User: The target is a bacterial ABM domain-containing protein, possibly just one domain of it, and the binder is a nanobody. What is the site like?

Target: MVRLAKIVIDSTQLENYKALLKEEIETSVRVEPGVITLYAVSEKNNPAHITILEIYADTSAYKAHLQAPHFIKYKTGTKDMVKSLELAEADPLVPGMKIK

Starting nanobody: ELQLVESGGGLVQAGGSLTVSCAASGFISDIYKMGWSRQAPGKERELVAGIDTEEFLEYADTVKGRFTISRDNAKNTLYLQMNSLKPEDTAMYYCARSKRYIIDDSGSTYWGQGTQVTVSG

The two are predicted to dock like this:
């Protein structure tokens, strides 16, 4: 399961958001084998605009991720910070591609 | 403009089941959360169940294991399946859609008119 998340954050809360996102991403990749990557970047000229490449082993791994305590902490702690979220389901162009 | 119409409310015996539904009309963009809230007489409106664009599910502790939220995107309809109903579930049930990840009484939340659920016994 491959997805792009495009997120616009309330700029007054951006530093707090990034701290919560950092903890969520680092914990997820470390403790959830079904989370292959959560690769997050922000635009240099518009830092409140964040894109995350999300790769899960399958749909079951994604559903398990939604129940993880570290995800729930992030989700509930950031819900007032998110101005918009666009999700695009995606296919990998290069099968077997890995982040080194 | 978004319009939300609930249906399926009624009188049911304790231990019984009921499905309420919410049909939405109009094209809707930037809706991030949908859900059901309820208001019993003399009480504040409370969120009962929610689902967001990531399919993250949320339930009030008082209904966990008994209620199931679901949606049918083809019909633009949100459902709440209520099982093992108790007299304390008696309330007006409102569907909601929000332009934020919060369902509240702010202008970001659109509400239906509600459907009455009454549980006797």
């Amino acid at each position: 399961m491959v997805r792009l998340a495009k997120i616009v954050i309330d700029s007054t809360q951006l530093e707090n958001y990034k701290a919560l996102l950092k903890e969520e991403i680092e914990t997820s990749v470390r403790v959830e084998p079904g989370v292959i990557t959560l690769y997050a970047v922000s635009e240099k000229n518009n830092p409140a605009h964040i894109t995350i490449l999300e790769i899960y082993a399958d749909t079951s791994a994604y559903k398990a991720h939604l129940q993880a305590p570290h995800f729930i902490k992030y989700k509930t702690g950031t819900k007032d910070m998110v101005k918009s979220l666009e999700l695009a389901e995606a296919d990998p162009l290069v099968p077997g591609m890995k982040i080194k | 403009e978004l319009q939300l119409v609930e249906s399926g409310g009624g009188l049911v015996q304790a231990g019984g089941s009921l499905t309420v539904s919410c049909a939405a009309s109009g094209f809707i963009s930037d809706i991030y959360k949908m859900g059901w809230s309820r208001q019993a007489p003399g009480k504040e409106r409370e969120l009962v169940a929610g689902i967001d664009t990531e399919e993250f599910l949320e339930y009030a502790d008082t209904v966990k294991g008994r209620f199931t939220i679901s949606r049918d995107n083809a019909k633009n309809t949100l459902y709440l399946q209520m099982n093992s109903l108790k007299p304390e579930d008696t309330a007006m049930y409102y569907c909601a859609r929000s332009k934020r990840y919060i369902i509240d009484d702010s202008g970001s939340t659109y509400w239906g008119q509600g459907t009455q659920v009454t549980v006797s016994g």

Model: The site spans a helical region, including target Phe71, Ile72, Lys75 and Lys79, and strands carrying Arg3, Leu85 and Leu87, so it mixes positive charges with hydrophobic patches. Numbering is sequential along each chain, not by an antibody scheme. All structures and binding effects here are a model's predictions, not measurements.

User: Is changing binder Asp52 to Ile harmful or helpful to the complex?

Model: Very harmful, the model predicts. Asp52, in the CDR2 loop, forms a salt bridge with target Lys75. Isoleucine has no charge to offer, and the mutant cannot be placed confidently on the target. The start remains the running best.

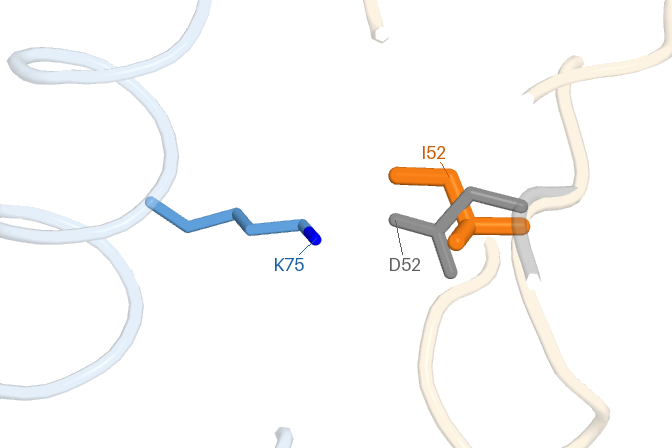
Asp52 to Ile, overlaid on the earlier pose near target Lys75, with the old side chain gray, the new one orange and target residues blue. These views use one predicted model apiece and draw its polar contacts as dashes; a bond that most other predictions lack is treated as absent in the text.

User: Might the Tyr101 to Arg mutant be expected to bind more poorly?

Model: Yes, far poorer binding is expected. Tyr101, in CDR3, rests against target Lys75, Lys79, Val82 and Leu85. No reliable pose emerges with arginine, perhaps because those lysines repel its positive charge.

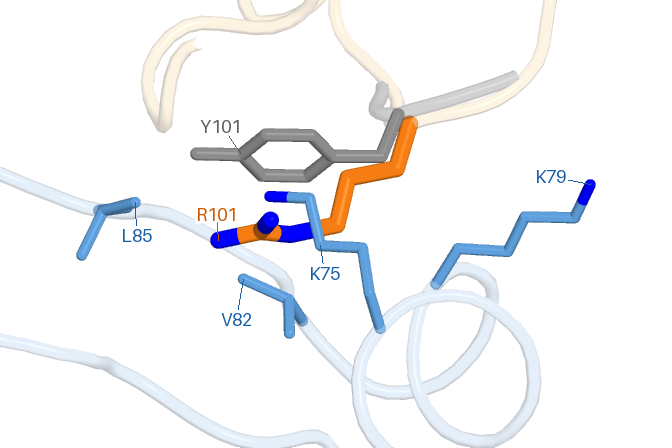
Tyr101 to Arg, overlaid on the earlier pose near target Lys75, Lys79, Val82 and Leu85.

User: Binder Thr53 to Ile: good idea or bad idea?

Model: Good idea; predicted affinity rises. In CDR2, threonine only grazes target Leu85 and Leu87, whereas isoleucine packs against both. A larger, nonpolar side chain probably suits these leucines better. This mutant becomes the running best.

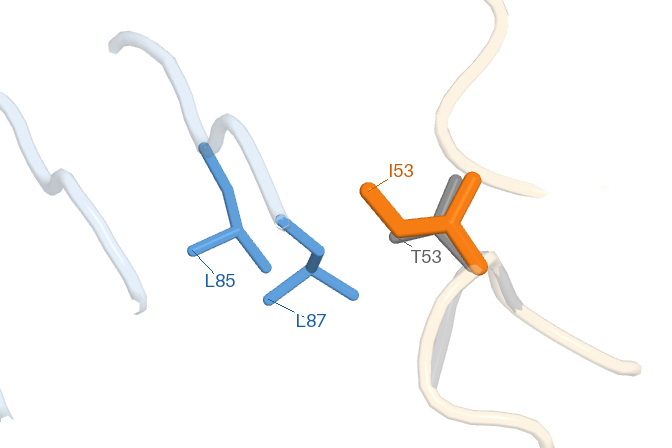
Thr53 to Ile, with target Leu85 and Leu87.

User: In the model, does binder Ile102 to Lys tighten or loosen the complex?

Model: Neither; the modelled complex is about as tight. Ile102, in CDR3, only brushes target Asp80, and lysine finds no lasting contact despite its complementary charge. Ile102 stays.

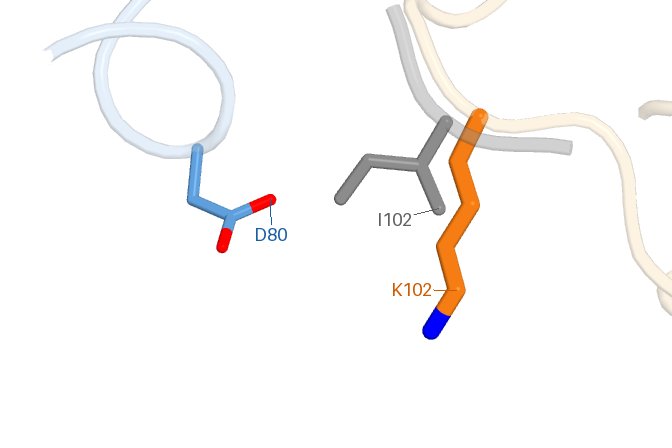
Ile102 to Lys, with target Asp80.

User: Does binder Glu54 to Arg harm or help?

Model: It harms predicted binding. This CDR2 glutamate forms salt bridges with target Arg3 and Lys75, makes a backbone hydrogen bond with Tyr62 and touches Leu85, though it lies near the target's own Glu54. Arginine keeps the hydrogen bond, pairs with target Glu54 and touches Leu87. Losing both original bridges and placing a positive charge beside Arg3 probably outweighs those gains.

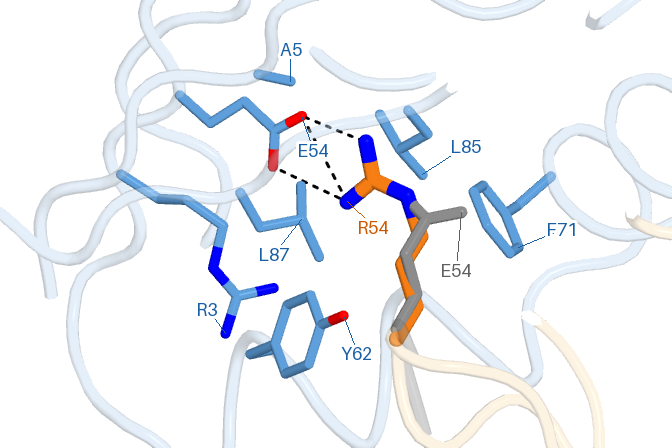
Binder Glu54 to Arg, with target Arg3, Glu54, Tyr62, Leu85 and Leu87.

User: Would the Ile53 to Asp mutant be expected to bind less well?

Model: Yes, much weaker binding is predicted, with no trustworthy pose. Ile53 lies against target Leu85 and Leu87, where a carboxylate would presumably shed water without a polar partner to compensate.

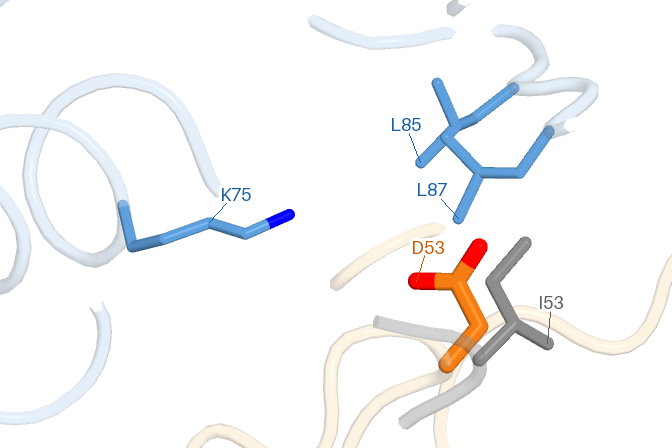
Ile53 to Asp, with target Lys75, Leu85 and Leu87.

User: Is binder Phe56 to Met a good or bad idea?

Model: Bad idea; predicted binding drops sharply. Phe56, in CDR2, nestles against target Phe71, Ile72 and Lys75. Methionine is also hydrophobic, yet leaves the placement uncertain, suggesting that the ring's broad, rigid shape matters.

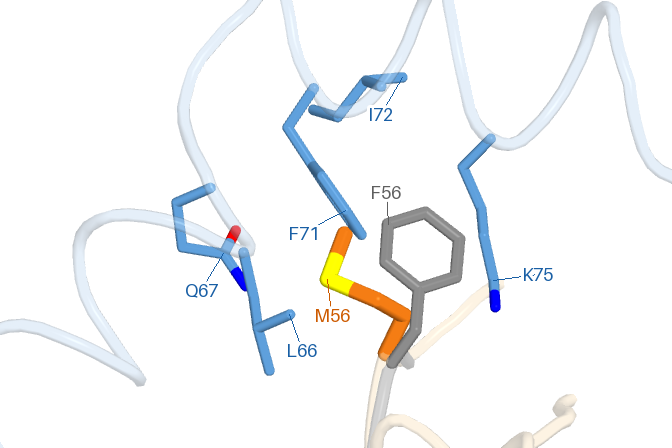
Phe56 to Met, overlaid on the earlier pose near target Phe71, Ile72 and Lys75.

User: Does binder Tyr101 to Asn tighten or loosen the modelled complex?

Model: Neither; predicted binding holds roughly steady. In the running best, tyrosine touches target Lys79, Val82 and Leu85, while asparagine reaches only Lys79. The ring therefore seems dispensable, though the substitution is not carried forward.

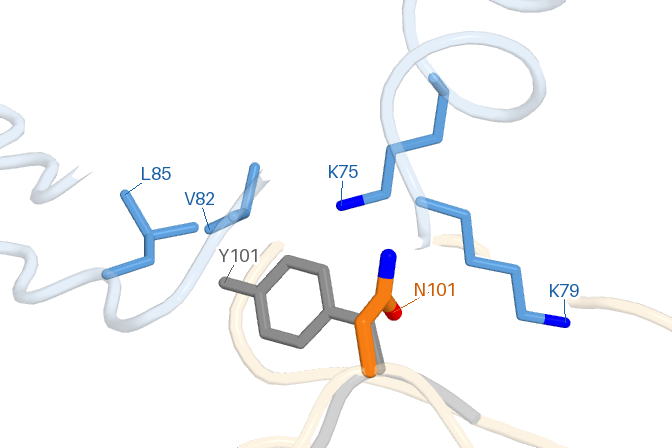
Tyr101 to Asn, with target Lys79, Val82 and Leu85.

User: Is binder Glu54 to Asp harmful or helpful?

Model: Severely harmful in the prediction, which finds no dependable pose. Aspartate keeps the charge but is one carbon shorter, so it may be unable to bridge target Arg3 and Lys75 as glutamate does.

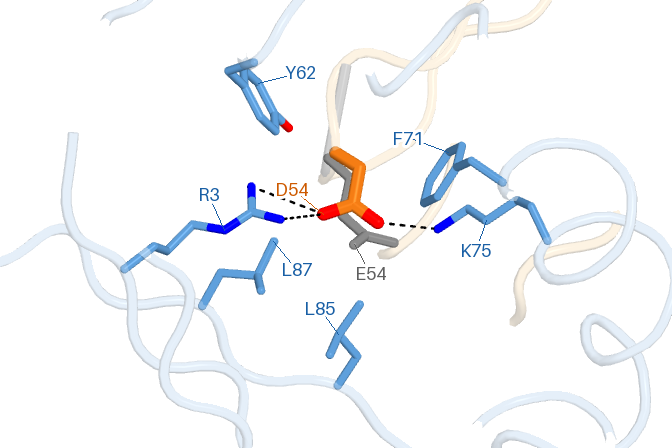
Binder Glu54 to Asp, with target Arg3, Tyr62 and Lys75.

User: Might the Asp52 to Glu mutant bind more poorly?

Model: Yes, far poorer binding is expected. Glutamate could in principle preserve the salt bridge to target Lys75, but the model settles on no convincing arrangement. The extra length may not fit here.

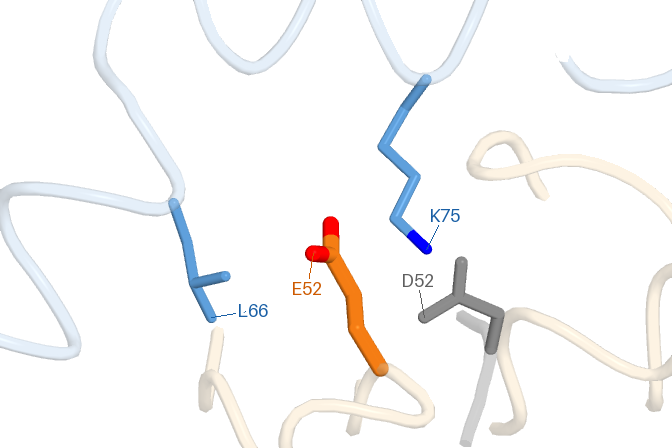
Asp52 to Glu, with target Leu66 and Lys75.

User: Binder Glu54 to Leu: good or bad for binding?

Model: Bad; computed binding falls steeply, and the pose is unreliable. Leucine might still touch target Leu85, but it cannot form salt bridges with Arg3 and Lys75, which is the likely cost.

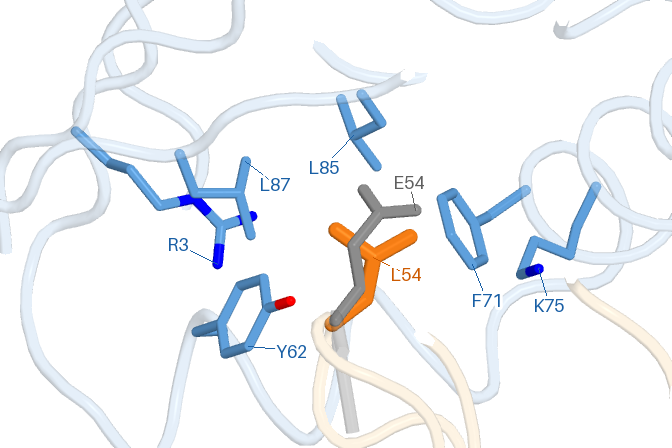
Binder Glu54 to Leu, with target Arg3, Lys75 and Leu85.

User: With Ile53 now in the binder, does Asp52 to Ile tighten or loosen the complex?

Model: It greatly loosens the modelled complex, again leaving no credible pose. Better packing next door apparently cannot make up for removing the charge that pairs with target Lys75.

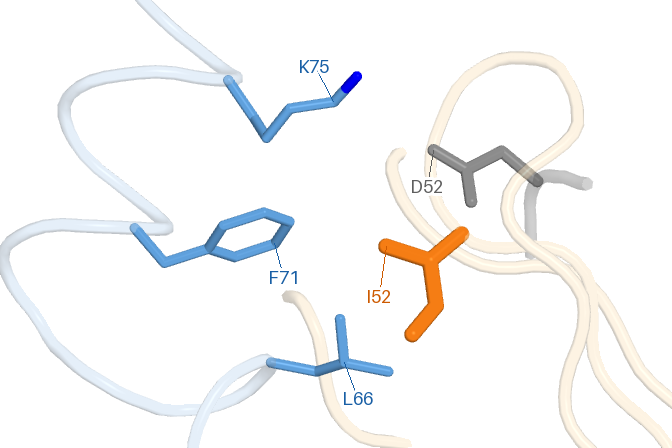
Asp52 to Ile, with target Leu66, Phe71 and Lys75.

User: Does binder Phe56 to Glu help or harm the complex?

Model: It is predicted to do great harm, and the binder's position becomes uncertain. Although target Lys75 is nearby, a carboxylate is probably a poor replacement for a ring lying against hydrophobic Phe71 and Ile72.

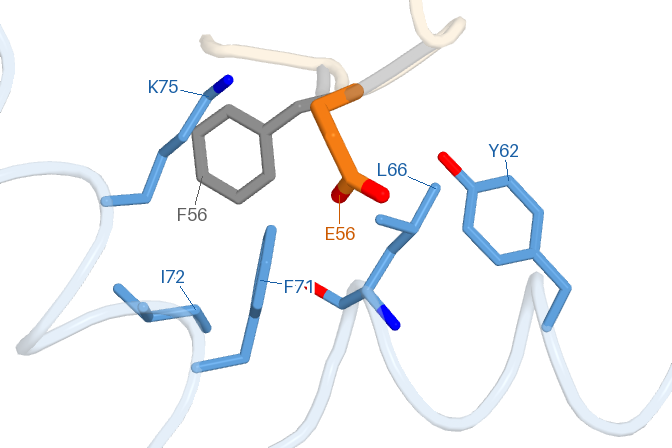
Phe56 to Glu, overlaid on the earlier pose near target Phe71, Ile72 and Lys75.

User: Would the Asp52 to Trp mutant be expected to bind more weakly?

Model: Yes, far more weakly in the model, which cannot place it with confidence. Tryptophan removes the charged partner of target Lys75 and adds considerable bulk, and either could be responsible.

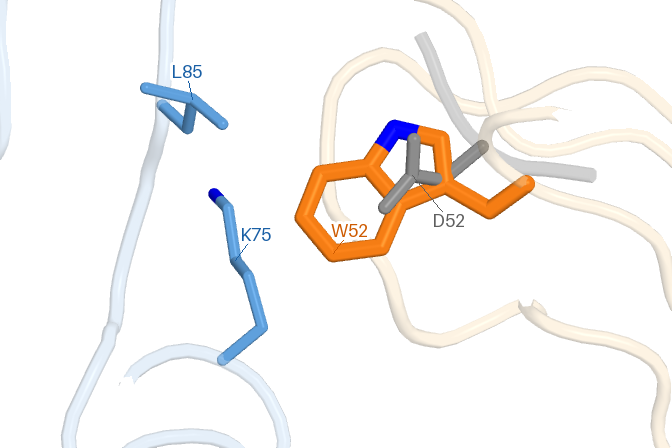
Asp52 to Trp, with target Lys75 and Leu85.

User: Binder Tyr32 to Leu: good idea or bad idea?

Model: Good idea; predicted affinity rises. Tyr32, in CDR1, contacts target Ser84 and Leu85, while leucine keeps only Leu85. Elsewhere, binder Tyr101 leaves target Leu85 to pack against and hydrogen-bond with Lys75, and binder Glu54 loses its bridge to target Arg3. These mixed shifts do not clearly explain the gain. Leu32 joins Ile53 in the running best.

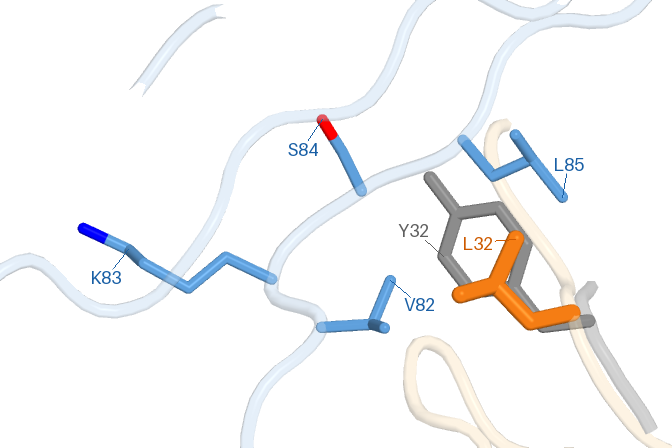
Tyr32 to Leu, with target Ser84 and Leu85.

User: In the model, does binder Tyr101 to Leu tighten or loosen the complex?

Model: It tightens the modelled complex. Leucine gives up tyrosine's hydrogen bond and packing with target Lys75 but stays against Lys79 and Val82. Binder Glu54 regains its bridge to target Arg3, while again approaching target Glu54. Leucine may suit the valine and the lysine's hydrocarbon stem while letting CDR2 settle more favorably. This mutant becomes the running best.

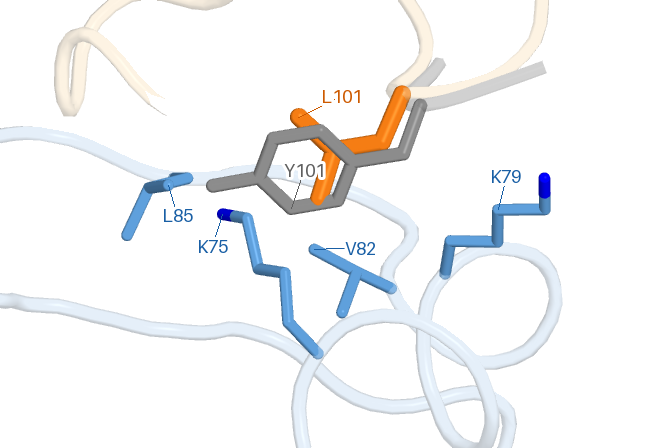
Tyr101 to Leu, with target Lys75, Lys79 and Val82.

User: Is binder Leu101 to Ile harmful or helpful?

Model: Harmful, according to the prediction. Both side chains touch target Lys79 and Val82, so the contacts do not explain the difference. Isoleucine branches closer to the backbone and may fit less comfortably. Leu101 stays.

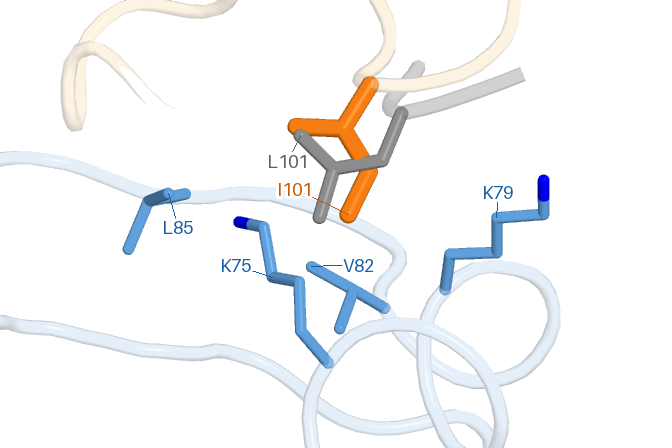
Leu101 to Ile, with target Lys79 and Val82.

User: Which design comes out best overall?

Model: The one combining Thr53 to Ile, Tyr32 to Leu and Tyr101 to Leu. It is predicted to bind far better than the start, with a confidently modelled interface.

Final nanobody: ELQLVESGGGLVQAGGSLTVSCAASGFISDILKMGWSRQAPGKERELVAGIDIEEFLEYADTVKGRFTISRDNAKNTLYLQMNSLKPEDTAMYYCARSKRLIIDDSGSTYWGQGTQVTVSG

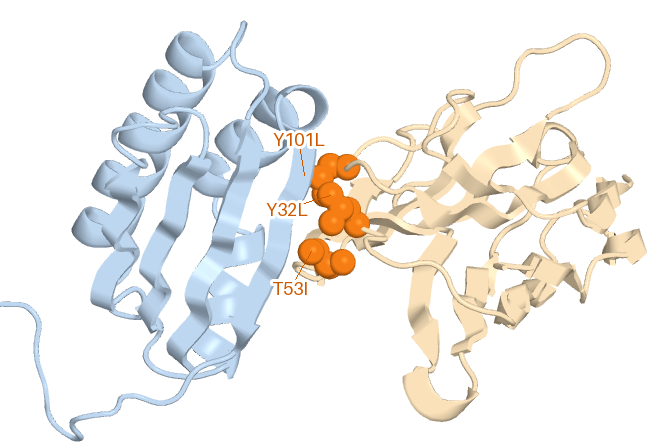
The whole final complex, with the target pale blue, the binder pale orange and side chains that differ from the start as orange spheres.

User: What does this target want from a binder?

Model: The predictions favor a CDR2 with precisely sized acids beside hydrophobic side chains. Binder Asp52 pairs with target Lys75, and binder Glu54 bridges target Arg3 and Lys75. Binder Ile53 covers target Leu85 and Leu87, while the ring of binder Phe56 lies against target Phe71, Ile72, Lys75 and Thr76.

Around that core, they favor leucine over tyrosine at binder position 32, which meets target Ser84 and Leu85 in the final complex, and at 101, against target Lys79 and Val82. Binder Glu58 also pairs with target Lys79, and binder Arg100 hydrogen-bonds to the backbone of target Asp80, though no substitution tests either. Binder position 102 tolerates lysine as well as isoleucine.

In the binder, the predictions argue against removing or resizing the acids at 52 and 54, putting negative charge at 53 or 56, trading the ring at 56 for methionine, and placing arginine or isoleucine at 101. Even conservative substitutions can weaken predicted binding, so length and shape appear to matter alongside charge.